Mutating a minibinder against a Cryobacterium DUF3168 protein

The target is a DUF3168 domain-containing protein from Cryobacterium.

Target sequence: MTAREQLVTALTAVIPRTWKLVPYQDNLDTLDRVTLVLKQSTISKAPAAPQGAHIVSYLLTLVTPETDAQKAELALDALVDELLFMLDGITWLTWDTATKVQFSDSNMAYDITVEALTRKAK

Starting binder sequence: QYSFEIFRERVLSSPGDPEANEELFEIIREIFEELARELGGEEFLEFFLSRENYRFLLLQFKKLLRRRGVSRAEIVKKEKVFINFFREDYLDN

Structure prediction before any mutation:
């Protein structure tokens, strides 16, 4: 199982069922619910240990379907707090920063950088 | 348990507040026990305690404090203890 697959499985277990998880960067035309997009960040200088351990960096983009600017900002603040709390429940995962961004012409989002400790599959 | 015993000895021998140093050791030990339970093996210790790799451990340290309900202000203080130890005590490894 790859590090991406492990992260998708863990996220699926912790996020609300009403959220949509997009496990790779894809074209999202219309959003009807809170959406979490998993993007692979840069291949970082995460050191390979003699035991085959790696730290892999990912970007999570949390998007609100709300298009009204004021409502979107309030919704995102609450949603990101919930997400960060849920991420803290995943033992081998840490988050570093959460930054508000414009996802599209209509939708605002948060970009959250995460680091996952993985071990070489046997 | 020789690697944890060496690590404990170095932390508790470090300058500064003995209670803060003992807390630092206990939190790091807890992190490694959880990681070993989830991912298997305790051989990660030397890897993550190196000067080049302690950033991931720092993030885990702060996460565990958040999970325990430690206030943001207190986390900042405890982070300083962490950074001082890893800058001084692992530079000679």
């Amino acid at each position: 199982m790859t590090a991406r697959e492990q992260l998708v499985t863990a996220l699926t277990a912790v996020i609300p069922r009403t959220w949509k998880l997009v496990p790779y960067q894809d074209n999202l035309d219309t959003l009807d619910r809170v959406t979490l997009v998993l993007k692979q960040s840069t291949i970082s200088k995460a050191p390979a240990a003699p035991q085959g351990a790696h730290i892999v960096s990912y970007l999570l983009t949390l998007v609100t379907p709300e298009t009204d600017a004021q409502k979107a900002e309030l919704a995102l603040d609450a949603l990101v707090d919930e997400l960060l709390f849920m991420l803290d429940g995943i033992t081998w995962l840490t988050w570093d920063t959460a930054t508000k961004v414009q996802f599209s012409d209509s939708n605002m989002a948060y970009d959250i950088t995460v680091e996952a400790l993985t071990r070489k599959a046997k | 348990q020789y690697s944890f015993e060496i690590f404990r000895e170095r932390v508790l021998s470090s300058p500064g507040d003995p209670e803060a140093n003992e807390e630092l050791f206990e939190i790091i030990r807890e992190i490694f026990e959880e990681l070993a339970r989830e991912l298997g093996g305790e051989e990660f210790l030397e890897f993550f305690l190196s000067r080049e790799n302690y950033r991931f451990l720092l993030l885990q340290f702060k996460k565990l404090l958040r999970r325990r309900g430690v206030s943001r202000a207190e986390i900042v203080k405890k982070e300083k203890v962490f950074i001082n130890f890893f800058r001084e005590d692992y530079l000679d490894n």

All structures here are modelled, and all effects on binding are predicted from them rather than measured.

What happens when E34D and E38I replace two glutamates in the binder's second helix? Result: computed binding goes up, and this variant becomes the parent, the design that is mutated until another improves on it. Position 34 only grazes target T91 before and after. E38 rested against T91, whereas I38 lies on target W92 and its backbone hydrogen-bonds to target R119. Covering tryptophan with a nonpolar side chain plausibly helps, though the two mutations are not tested separately.

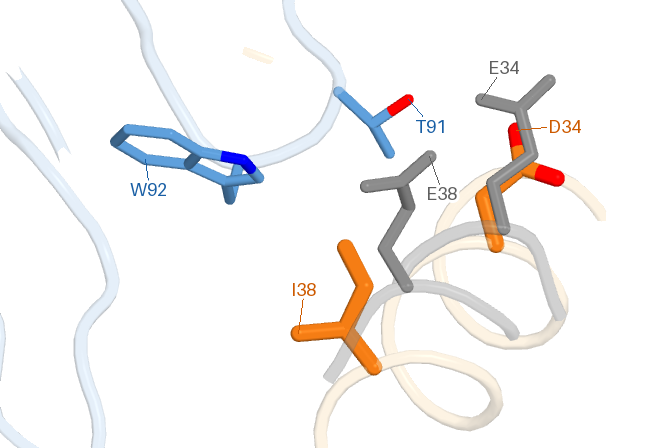
E38I and E34D near target T91 and W92, with old side chains gray, new ones orange and target residues blue. In every panel, a dashed line is a polar contact in that particular model; the text counts only contacts that most of the models share.

How does D34H, in the same helix, fare? Result: predicted binding is weaker, so D34 stays. Histidine loses the aspartate's faint touch on target T91, though so marginal a contact hardly explains the decline.

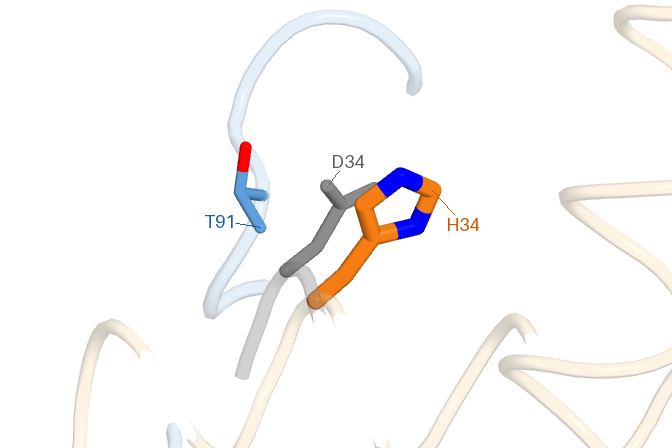
D34H beside target T91.

What if L39N makes a nearby leucine polar? Result: computed binding is about level, and the parent is kept. Asparagine still lies against target L117. Backbone hydrogen bonds to target R119 disappear, while binder F44 shifts onto L117, perhaps compensating.

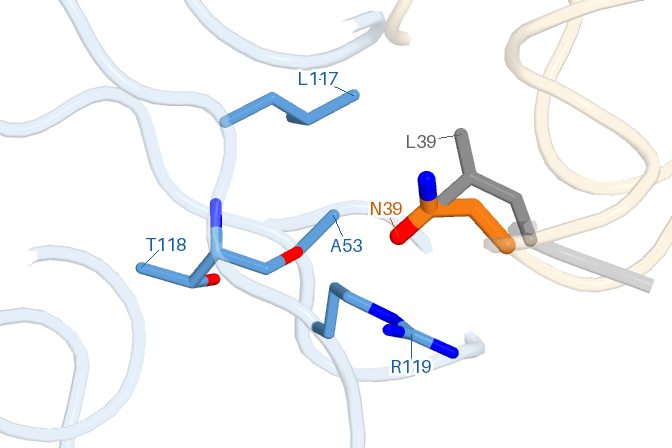
L39N with target A53, L117, T118 and R119.

What comes of F48L in the third helix with R55K in the fourth? Result: the pair is expected to enhance affinity and is carried forward. Neither residue at 48 steadily touches the target. K55 keeps the arginine's salt bridge to target D96 and also packs against it, while binder F44 gains contact with target R119. Lysine may fit the aspartate better, but F48L could contribute indirectly.

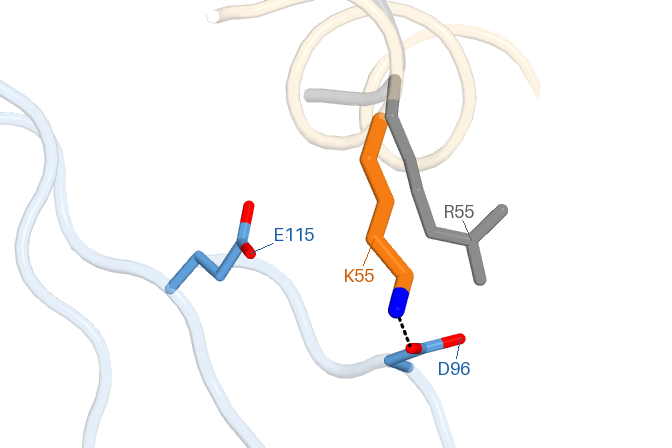
R55K with target D96 and E115.

And if R37N and R66L remove arginines from the second and fourth helices? Result: computed binding drops sharply. In the parent, R37 merely brushes target T91, while R66 forms a salt bridge with target D88 and leans on target W95. Leucine cannot pair with that acid, a likely cost, although the variant has no reliable bound structure to inspect.

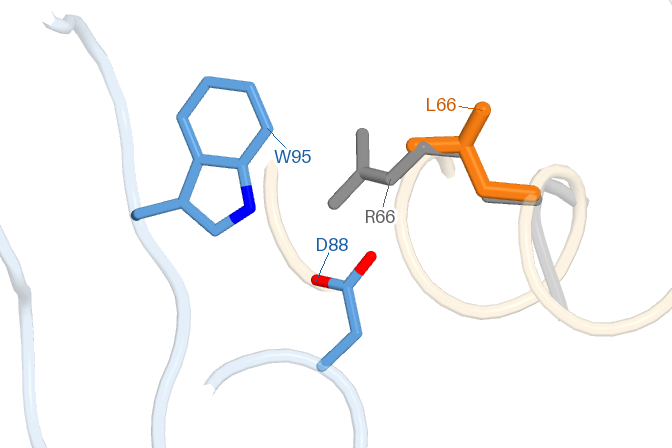
R66L laid onto the parent's pose, with target D88 and W95.

What about smaller nonpolar side chains, L35A and F56V? Result: predicted binding is far weaker, and the binder's placement becomes uncertain. L35 reaches from the second helix to target T91, W92 and L117, and F56 from the fourth to target I55, T94, E115 and L117. Shortening both probably leaves this largely nonpolar patch poorly covered.

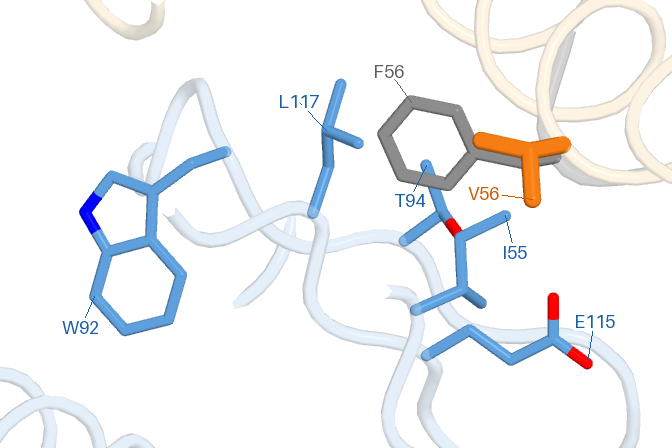
F56V among target I55, W92, T94, E115 and L117.

How do N53T, in a binder loop, and R66E behave together? Result: they are expected to reduce affinity greatly. No dependable pose emerges, but the parent's N53 touches target I55, and E66 would put a negative charge where arginine paired with target D88. Repulsion is plausible, with the share of N53T unknown.

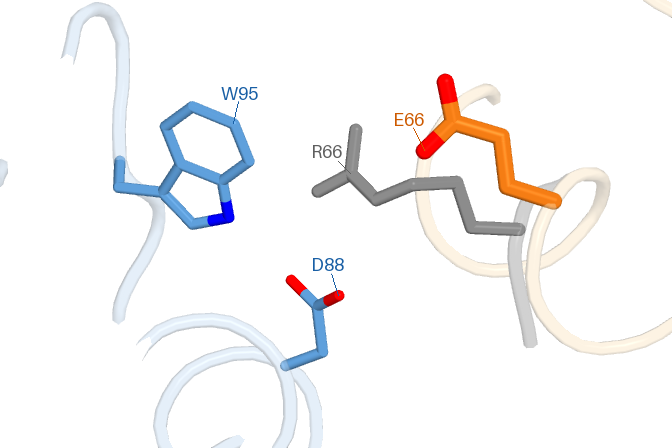
R66E with target D88 and W95.

What does L59N, a polar substitution in the fourth helix, do? Result: predicted binding is stronger, making this the new parent. Leucine lay against target T94 and D96. Asparagine stays on T94, gives up a backbone hydrogen bond to it, and hydrogen-bonds to D96. Binder Q60 also settles against T94, and the F56 backbone bonds to target E115. A small amide seems to suit this polar stretch of strand.

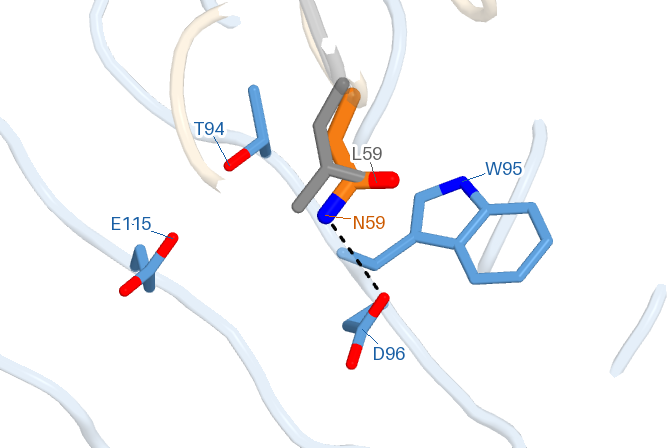
L59N with target T94, W95, D96 and E115.

What follows when S50T adds a methyl group in a binder loop? Result: computed binding goes down, and serine is retained. A glancing contact with target P47 vanishes, as does the bond from the F56 backbone to target E115, although binder R67 gains contact with target D88. The branched side chain may nudge the loop and the following helix.

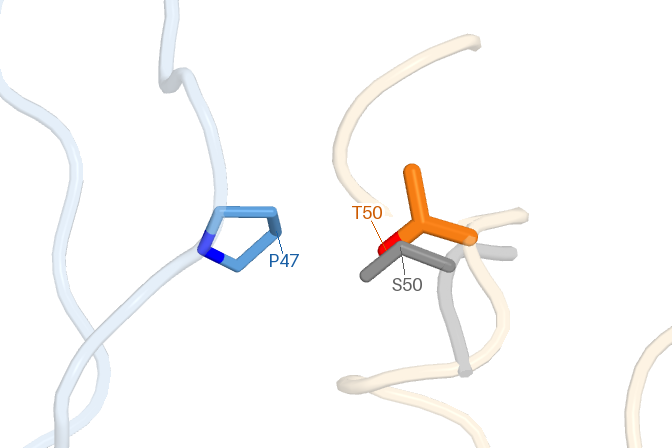
S50T beside target P47.

How does the interface respond to the charge reversal K55D? Result: predicted binding is much weaker. Lysine formed a salt bridge with target D96, which aspartate would presumably repel, though the variant cannot be placed with confidence.

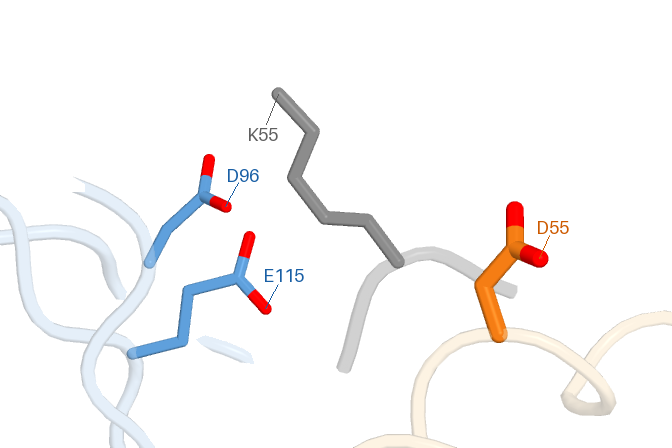
K55D with target D96 and E115.

What of two more polar rings, F44H and F56Y? Result: computed binding falls steeply. In the third helix, position 44 moves from target P50 and A53 to Q51. Y56 keeps most of the phenylalanine's contacts, but trades packing on target W92 for a hydrogen bond to its backbone and loses the bond to target E115. Burying polar groups may be costly at either site.

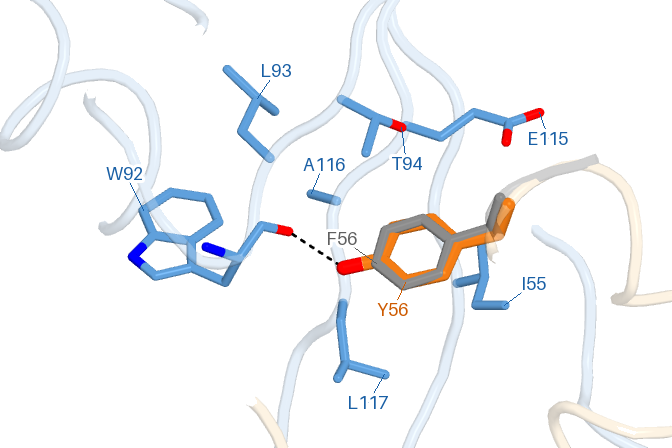
F56Y among target I55, W92, T94, E115 and L117.

Where does K63L, in the fourth helix, lead? Result: it is expected to reduce affinity substantially, and the bound arrangement is unresolved. Lysine lay against target D88 and hydrogen-bonded to the target backbone at I90, T91 and L93. A leucine side chain cannot donate such bonds, which probably explains the loss.

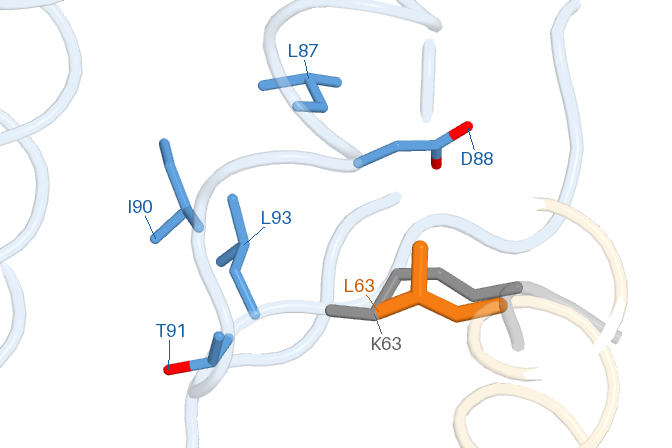
K63L with target L87, D88, I90, T91 and L93.

What if Q60E changes an amide in that helix to an acid? Result: computed binding goes far down, leaving no trustworthy pose. Glutamine hydrogen-bonded to the backbone of target T91 and touched T94. Glutamate has a similar shape, but would likely face a backbone carbonyl with a negative charge and no hydrogen to donate.

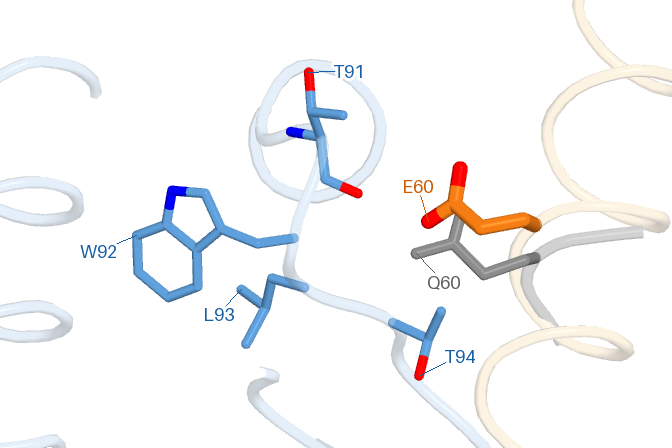
Q60E laid onto the parent's pose, with target T91, W92, L93 and T94.

How does F56N fare on its own? Result: predicted binding is far weaker, with the binder's position in doubt. The parent's ring spans target I55, W92, T94, E115 and L117, a surface that a short polar side chain presumably cannot cover. Here the loss can be assigned to position 56 alone.

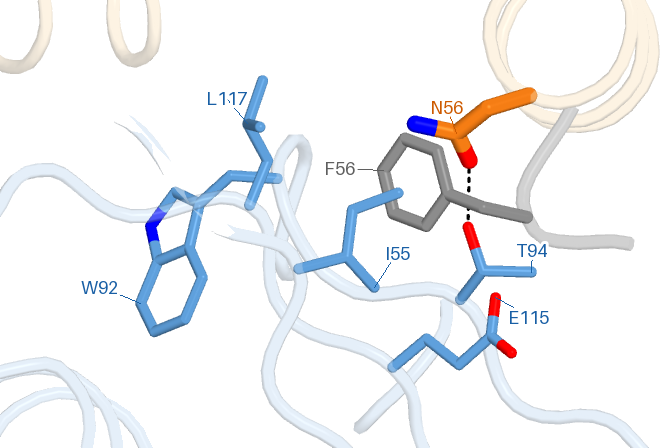
F56N among target I55, W92, T94, E115 and L117.

What happens when L39F and R66H each introduce a ring? Result: computed binding declines heavily. F39 extends beyond target L117 to W92, T118 and R119, while binder I38 loses its contact with W92. H66 scarcely reaches target D88, giving up the salt bridge and the packing on target W95. That loss may outweigh the added contacts, though crowding by F39 is also possible.

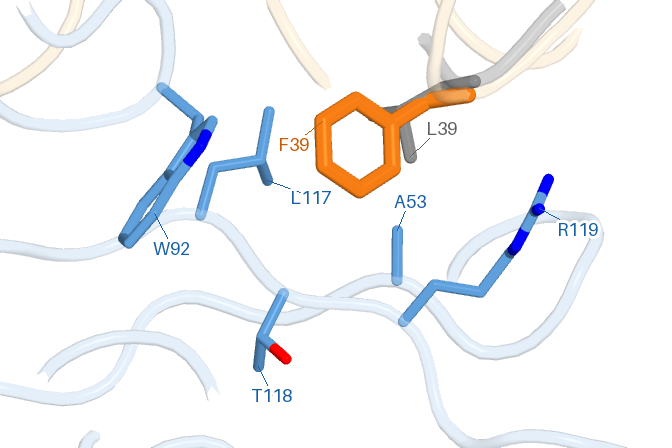
L39F with target A53, W92, L117, T118 and R119.

And if F56W and N59Q enlarge two neighbours on the fourth helix? Result: this variant is expected to reduce affinity by a wide margin. W56 retains most of the old packing and hydrogen-bonds to target T94 and the E115 backbone, and Q59 keeps the asparagine's partners. However, binder K55 loses its packing and salt bridge with target D96, suggesting that the added bulk displaces it.

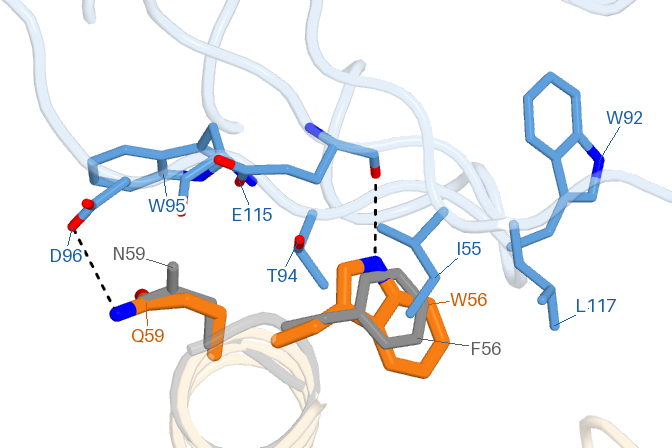
F56W and N59Q with target I55, W92, T94, D96, E115 and L117.

What is the effect of L35T in the second helix? Result: predicted binding is much weaker. Leucine lay across target T91 and L117, whereas threonine only skims L117. It is probably too short and polar for the space.

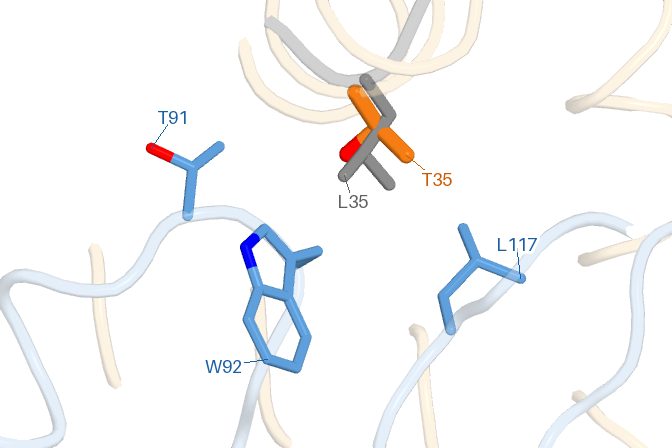
L35T with target T91, W92 and L117.

How does E52R, in a binder loop, combine with N59Y? Result: computed binding plunges. In the parent, E52 rests on target P47, and N59 sits on target T94 while bonding to D96. Tyrosine may be too large there, but without a credible pose the two mutations cannot be told apart.

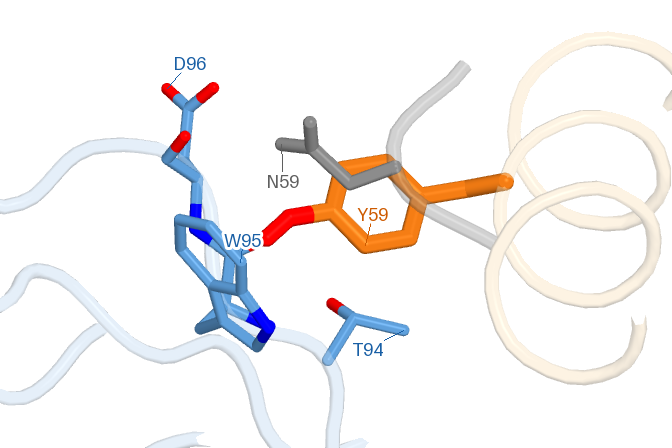
N59Y with target T94, W95 and D96.

The best design overall carries E34D, E38I, F48L, R55K and L59N, and its predicted binding is far stronger than that of the starting binder.

Final binder sequence: QYSFEIFRERVLSSPGDPEANEELFEIIREIFEDLARILGGEEFLEFLLSRENYKFLLNQFKKLLRRRGVSRAEIVKKEKVFINFFREDYLDN

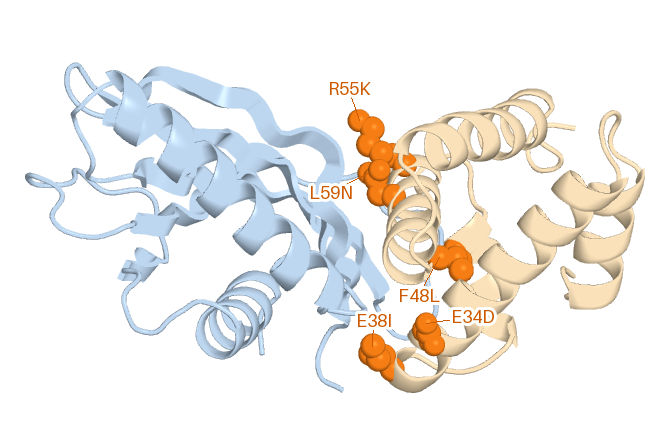
The final complex, with the target pale blue, the binder pale orange and side chains that differ from the start as orange spheres.

What, then, does this target want from a binder? The predictions favor nonpolar cover for the patch around target I55, W92 and L117: phenylalanine at binder position 56, leucine at 35 and probably isoleucine at 38. Position 39 also tolerates asparagine. Binder F44 and F47 extend the cover toward target P50 and A53, though neither is tested alone.

Along the binder's fourth helix, they favor closely matched polar partners: lysine at 55 and asparagine at 59 for target D96, and the hydrogen-bond donors Q60 and K63 for the target backbone around T91. Arginine at 66 appears to suit target D88 and W95, although every replacement comes with a second mutation.

They argue against acids at binder positions 55 and 60, a nonpolar residue at 63, and smaller polar residues at 35 and 56, and less strongly against histidine at 34 or threonine at 50. Larger side chains at 56 and 59 also fare poorly in the pairs tried, so an added contact is best weighed against the ones it displaces.